An exposed arginine, flanked by two aspartates on the same helix, marks this site on the FDX-ACB domain of the phenylalanine--tRNA ligase beta subunit from Cupriavidus pinatubonensis.

The target sequence is: SKFPAAVRDLAVVVKQSVRVQDMLDSMRAALDKQGCGRFCQSLVLFDEFRPKAASAAIGADEKSLAFRVTLQDTGSTLQDETVDSAVRCMVDALGEAFQARLR

The starting binder, an antibody Fv, is: VH: QVQLVQSGAEVKKPGSSVKVSCKASGGSFSYYAYHWVRQAPGQGLEYLGYIFSLYRTINYNEKFKGRVTITADKSTSTAYMELSSLRSEDTAVYYCARLGAYYYGGKTGYWGQGTMVTVSS VL: DVVMTQSPLSLPVTLGQPASISCRSSQSLVAFGGDNRLYWFQQRPGQSPRRLIYKASNRDSGVPDRFSGSGSGTDFTLKISRVEAEDVGVYYCMQGVGSHLTFGQGTKLEIK

Modelled complex:
Amino acid sequence: SKFPAAVRDLAVVVKQSVRVQDMLDSMRAALDKQGCGRFCQSLVLFDEFRPKAASAAIGADEKSLAFRVTLQDTGSTLQDETVDSAVRCMVDALGEAFQARLR
Amino acid sequence: QVQLVQSGAEVKKPGSSVKVSCKASGGSFSYYAYHWVRQAPGQGLEYLGYIFSLYRTINYNEKFKGRVTITADKSTSTAYMELSSLRSEDTAVYYCARLGAYYYGGKTGYWGQGTMVTVSS
Amino acid sequence: DVVMTQSPLSLPVTLGQPASISCRSSQSLVAFGGDNRLYWFQQRPGQSPRRLIYKASNRDSGVPDRFSGSGSGTDFTLKISRVEAEDVGVYYCMQGVGSHLTFGQGTKLEIK
């Protein structure tokens, strides 16, 4: 496509028992319901941190995960507002399902 | 239209258990978190925990030291909260609620009508 | 636990006058994209709580425009531009950032 992709990173903290695939499924469902599923070129986990001991930011039973979403429309340049709204819906979905908090 | 209908008031003796039900209407039960909140007479709101049944995510307020159990039955669209080893200070109205993330939680928050649980000798 | 502190706890107001309720959190409530996961609930006497404001400043459907929310980070305010008799009740802020939800102590709004 000749139109630029929009890339957004999101980092969240969840309980270590939360499965990454369930998180990915939840975010993709959120994109679909927002009408942005067709723009999703990729959604991947690219960083994971599991503390050996509790810290002020992350409990011993928690983990920090970073995801990268790439959105692109073949017919136009996606507006920042549309992209940010879609990502906000993804974050809200993670909050609802897993009580994820932003890091 | 979503409604959360809770089971009726209960009077319990100290040391016993109570299980409160919360039946959800409006479909898509597995796609929402159901939260439990209580309110002792004349007091504020106190959070107990939640369940999200699609991914079997459950979390509890540690204050209750394992006395609370939250479950769900997808076939009846019903969430449950059970509190064991009851004490007089557990006397409260118990609410279930969908507190709502934008996308999965619907457009508004919904609360059940509340269930009064009285613990007395 | 994220601690939510409301002030005042008791708020007598003359009918038709403005009211303002403060809520402070022990840590930032900012989520992705700058959204603040701060919610305001109203509980009228004898009723279940009702959500008024979500994500700090957004009114729920059916909430009168005399209610507004503002603030960011750790400091938030609920304002009622002109108090009506039906506004009597207790108002709670709640955070949606932590691993479990917590509420402020409540602010009891009364008509003088």

All structures and binding effects here are predicted by computation, not measured. The prefixes H: and L: mark the binder's heavy and light chains, each numbered sequentially, and unprefixed residues belong to the target.

At the start, CDR-H2 gathers around Ala97 and Phe98, while the backbone of H:Ala33 hydrogen-bonds to Glu96. L:Phe32 covers a hydrophobic patch, and salt bridges join L:Asp35 to Arg88 and L:Lys55 to Asp92.

What does L:R37F do in CDR-L1, where the arginine only grazes Val91, Asp92, Gly95 and Ala100? It brings a large predicted loss against the start, and no reliable pose emerges. A positive side chain near Asp92 may matter more than such light contact suggests.

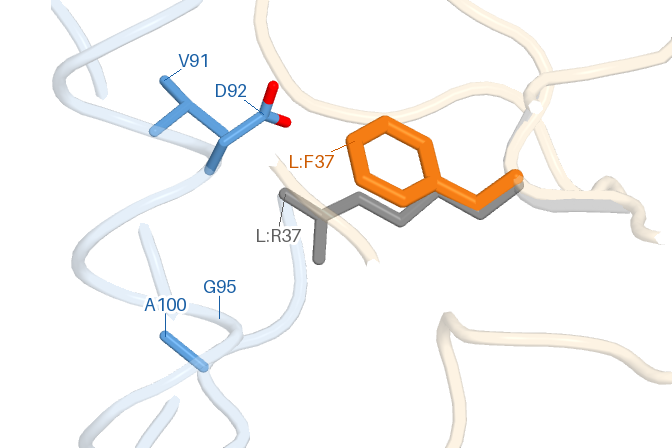
L:R37F is overlaid on the earlier pose, with the old side chain gray, the new one orange, and target residues Val91, Asp92, Gly95 and Ala100 blue. Each close-up shows one of several predicted models, with close polar atoms joined by dashes; the text goes by what most predictions agree on, which may be fewer bonds.

How does H:Y55S fare, replacing a CDR-H2 ring that rests against Asp22, Ser26, Ala97 and Phe98? Predicted affinity decreases sharply, and the model cannot place the binder with confidence. Serine is probably too small to span the two helical segments that tyrosine connects.

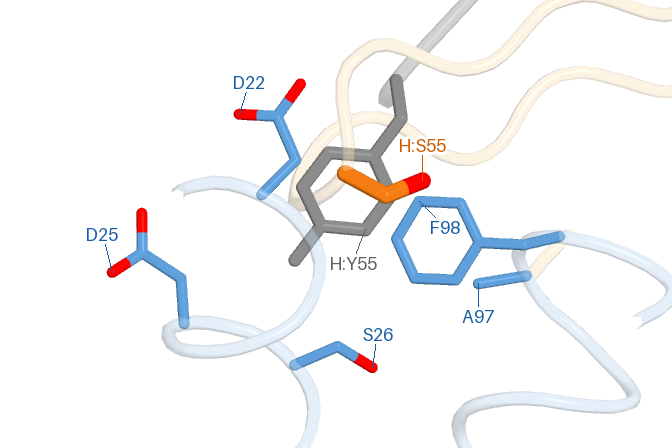
H:Y55S is shown with Asp22, Asp25, Ser26, Ala97 and Phe98.

What if H:F52M, H:Y103R and L:R37K come together? H:Phe52 lies against Glu96 and Ala97, H:Tyr103 in CDR-H3 has no lasting target contact, and L:Arg37 skims the surface around Asp92. The design scores far below the start and has no dependable pose. Losing the Phe ring or the Arg side chain's reach could matter, but the three effects cannot be separated.

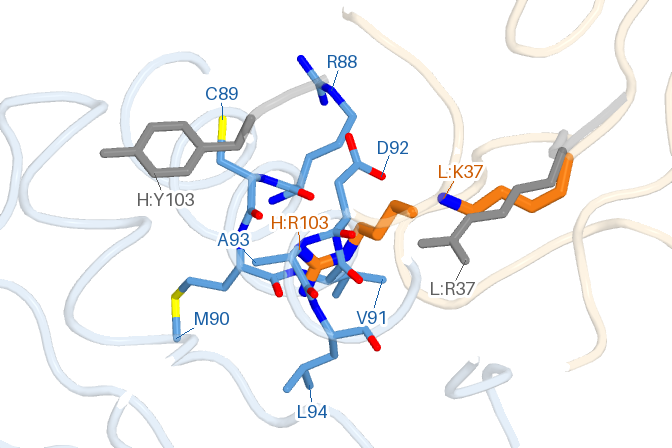
H:Y103R and L:R37K are overlaid on the earlier pose beside the stretch from Arg88 to Leu94.

What comes of L:G33L, at a CDR-L1 glycine with no regular partner on the target? The result is a large predicted gain, and this design becomes the running best. Leucine settles against Asp84 and Arg88, and H:Tyr104 picks up contact with Lys33. The added side chain likely covers helix surface that glycine leaves bare.

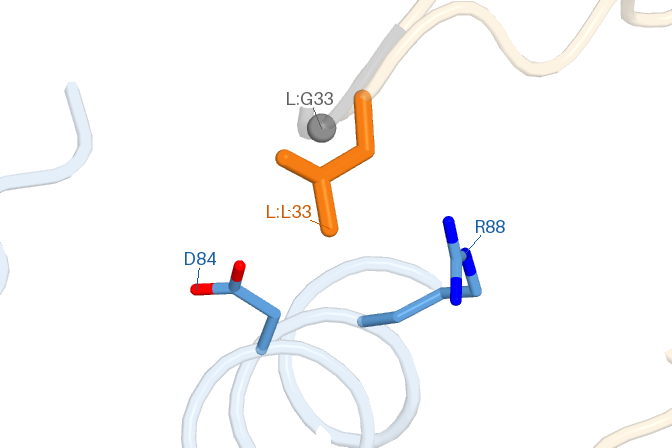
L:G33L is shown with Asp84 and Arg88.

How about L:F32Y next door, where the ring now touches Val87, Arg88, Val91 and Leu102? Predicted affinity increases, and the substitution is carried forward. Tyrosine keeps the first three contacts and trades Leu102 for Leu10, while H:Tyr104 leaves Lys33. No new hydrogen bond appears, so the benefit may lie in how the ring is seated.

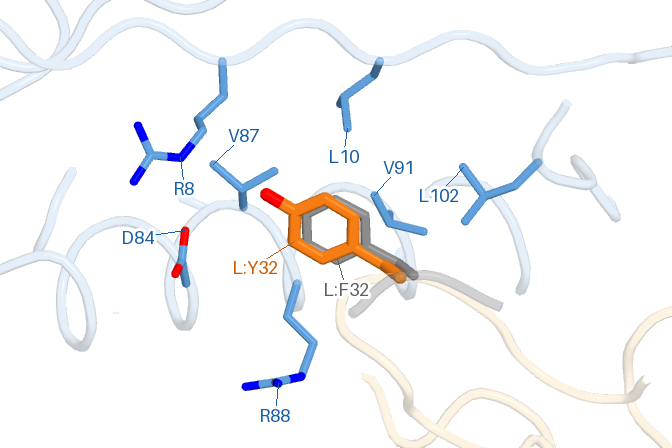
L:F32Y is shown amid Leu10, Val87, Arg88, Val91 and Leu102.

What follows from combining H:Y31N, H:Y32H and H:T57V? In CDR-H1, H:Tyr31 makes no consistent contact and H:Tyr32 brushes Glu96. In CDR-H2, H:Thr57 touches Phe98 and hydrogen-bonds to the Ala97 backbone. The set is predicted to stabilize the complex, and all three join the running best.

H:Asn31 stays clear, H:His32 still brushes Glu96, and H:Val57 keeps Phe98 but lacks the hydrogen bond. Bonds from H:Tyr47 and H:Asn59 to Gln99 also disappear. These contacts do not explain the gain, and no single substitution can claim it.

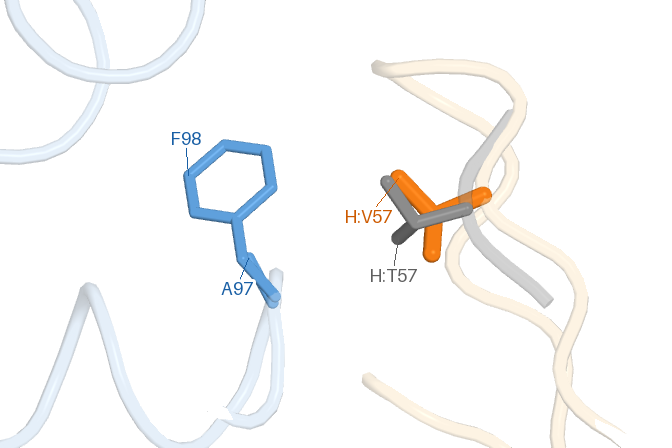
H:T57V is shown with Ala97 and Phe98.

Does L:L101T make a difference, at a CDR-L3 leucine that just reaches Gln99? By the model, this design is far less likely to bind than the running best. Threonine has no persistent target contact. So small a change hardly explains the loss, though leucine may support the surrounding loops.

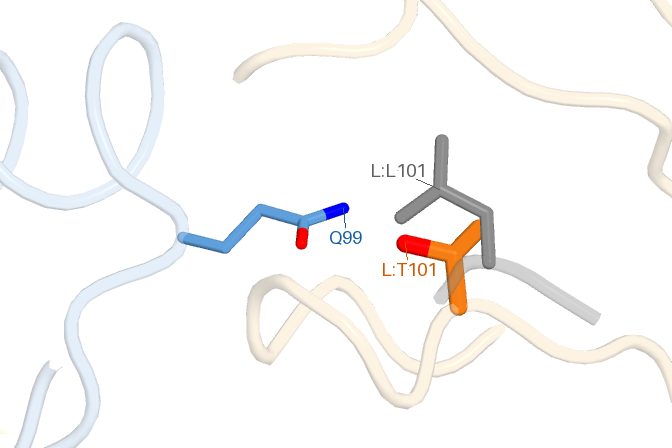
L:L101T is shown with Gln99.

And L:G98D in the same loop, where glycine also lies at the edge of Gln99? It is predicted to destabilize the complex severely. Aspartate finds no stable target partner, and L:Tyr32 loses Arg88. Meanwhile H:Tyr104 meets Arg88, the L:Ser99 backbone bonds to Gln99, and L:Asp35 no longer sits close to Asp92. These mixed shifts offer no clear cause, but the loop may need glycine's flexibility or tolerate a charge poorly.

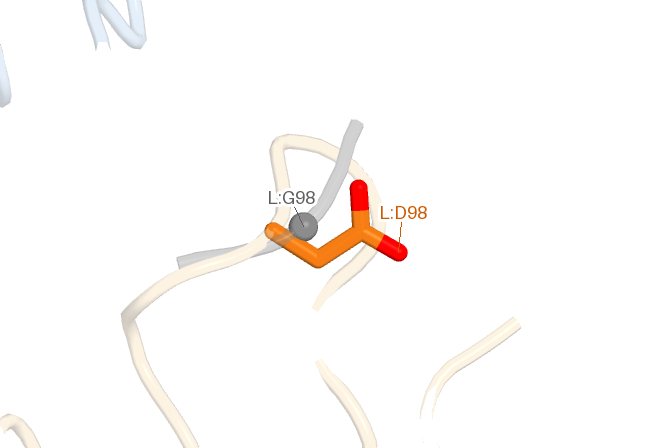
L:G98D is shown with no target residue near enough to draw.

What happens with H:Y50Q, at a CDR-H2 tyrosine that contacts Ala97 and Gln99 and hydrogen-bonds to the Ala97 backbone? Predicted affinity is essentially unchanged, so tyrosine stays. Glutamine lies against Gln99 and hydrogen-bonds to it, and H:Asn59 gains contact there too. One polar attachment seems to stand in for another.

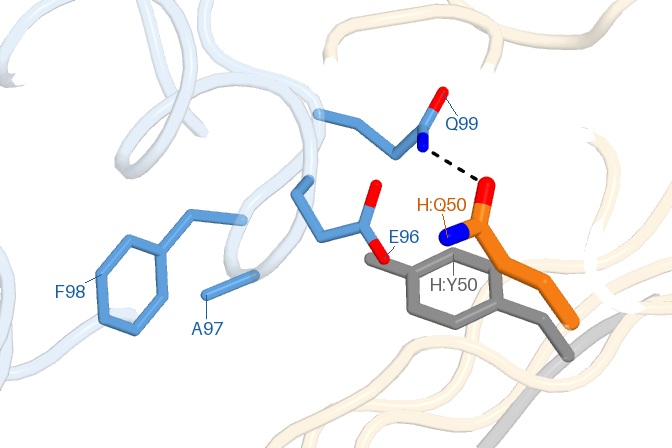
H:Y50Q is shown with Glu96, Ala97, Phe98 and Gln99.

How does L:Y32W suit the patch where tyrosine currently meets Leu10, Val87, Arg88, Val91 and Leu102? It scores below the running best. Tryptophan retains only the two valines, which suggests that its double ring is too bulky to sit as phenylalanine or tyrosine does.

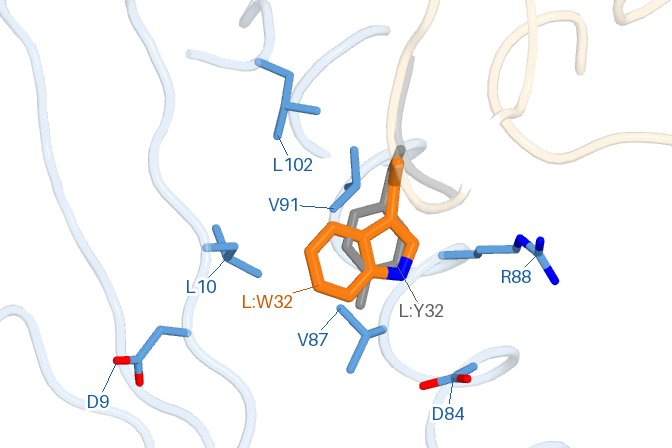
L:Y32W is shown amid Leu10, Val87, Arg88, Val91 and Leu102.

What about H:Y50L, again replacing the tyrosine bonded to Ala97 and lying against Gln99? The predicted loss is large, with no trustworthy pose to inspect. Since glutamine is tolerated and leucine is not, this position probably needs a hydrogen-bonding group more than it needs a ring.

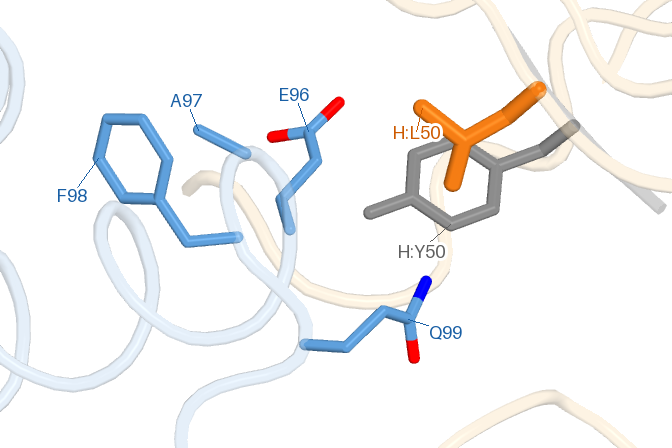
H:Y50L is shown with Glu96, Ala97, Phe98 and Gln99.

Where do H:F52L, H:Y104L and L:D35S lead as a group? H:Phe52 rests on Glu96 and Ala97, H:Tyr104 has no settled contact, and L:Asp35 forms a salt bridge with Arg88 while sitting near the like-charged Asp92. Predicted affinity decreases steeply, and the binder's placement becomes uncertain. Removing the salt bridge or the ring at H:Phe52 could be responsible, but neither is tested alone.

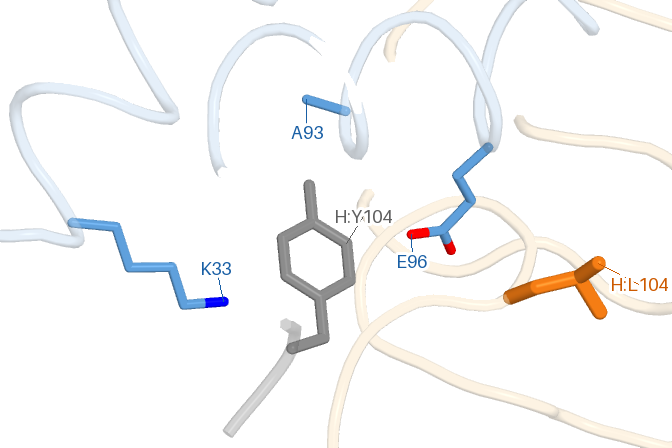
H:Y104L is overlaid on the earlier pose near Lys33, Ala93 and Glu96.

What is the effect of H:Y55E, where tyrosine touches Asp22, Ser26, Ala97 and Phe98 and now also hydrogen-bonds to the Ser26 backbone? The design is much less likely to bind, by the model, and no convincing pose results. Like serine, glutamate removes the broad ring, the likely common cause. Its charge may also repel Asp22.

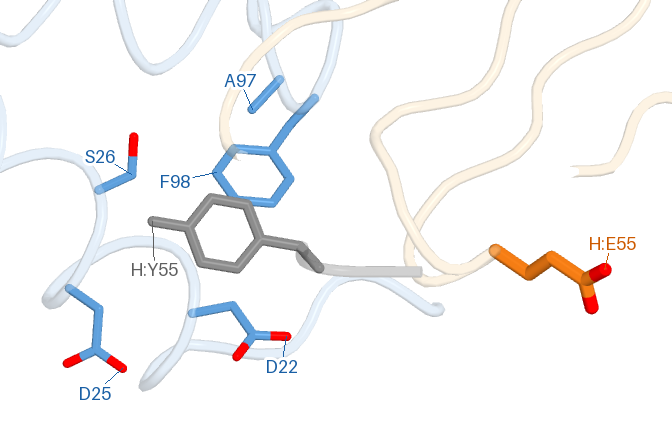
H:Y55E is overlaid on the earlier pose with Asp22, Asp25, Ser26, Ala97 and Phe98.

How does L:L33Y compare with the leucine lying across Asp84 and Arg88? It scores about level with the running best, and leucine is retained. Tyrosine contacts Asp84, Val87 and Arg88, hydrogen-bonding to Asp84 and, through its backbone, to Arg88. H:Tyr104 reaches Arg88, and L:Tyr32 bonds to the Ala11 backbone. However, L:Tyr32 loses Val87 and Arg88, and L:Arg37 loses a salt bridge it has by now formed with Asp92. The changes appear to cancel.

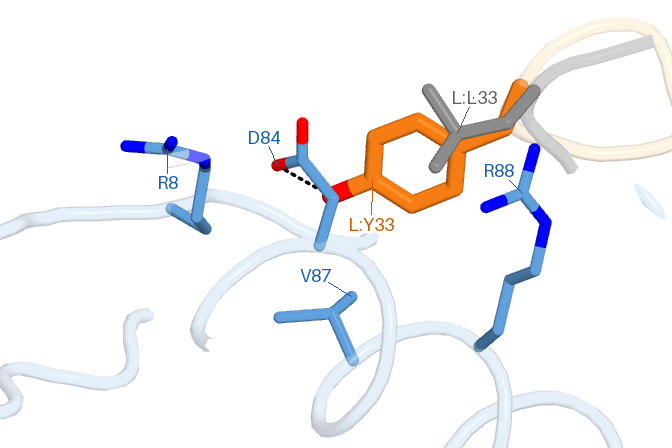
L:L33Y is shown with Arg8, Asp84, Val87 and Arg88.

What does H:Y104R change, at a CDR-H3 tyrosine without a steady hold on the target? It gives a predicted loss and is dropped. The arginine lands near Lys33, so repulsion between positive charges is a plausible reason.

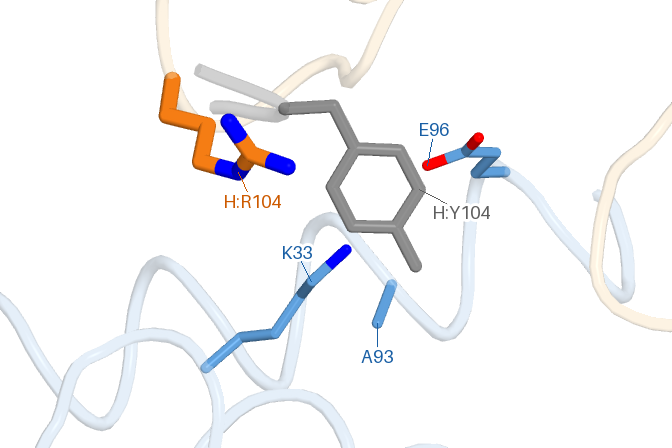
H:Y104R is shown with Lys33, Ala93 and Glu96.

The best design overall carries L:G33L, L:F32Y, H:Y31N, H:Y32H and H:T57V. It shows a large predicted gain over the start, and its interface is modelled with confidence.

Its sequence is: VH: QVQLVQSGAEVKKPGSSVKVSCKASGGSFSNHAYHWVRQAPGQGLEYLGYIFSLYRVINYNEKFKGRVTITADKSTSTAYMELSSLRSEDTAVYYCARLGAYYYGGKTGYWGQGTMVTVSS VL: DVVMTQSPLSLPVTLGQPASISCRSSQSLVAYLGDNRLYWFQQRPGQSPRRLIYKASNRDSGVPDRFSGSGSGTDFTLKISRVEAEDVGVYYCMQGVGSHLTFGQGTKLEIK

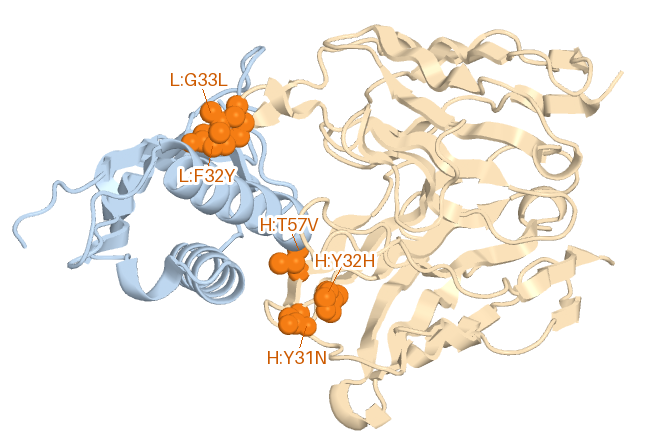
The whole final complex is shown with the target pale blue, the binder pale orange, and side chains that differ from the start as orange spheres.

What, then, does this target want from a binder? Along the Arg88 helix, the predictions favor a substantial side chain at L:33, either leucine or tyrosine, and a single aromatic ring at L:32, preferably tyrosine. The best design surrounds these with salt bridges, from L:Asp35 to Arg88 and from L:Arg37 and L:Lys55 to Asp92. Around Ala97, the predictions favor tyrosine at H:55 and a hydrogen-bonding tyrosine or glutamine at H:50. H:Phe52 and H:Val57 add packing, though their separate contributions are unknown.

The predictions disfavor serine or glutamate at H:55, leucine at H:50, tryptophan at L:32 and a positive charge near Lys33. They also favor keeping L:Arg37, L:Gly98 and L:Leu101, each costly to replace even when its contact with the target looks slight.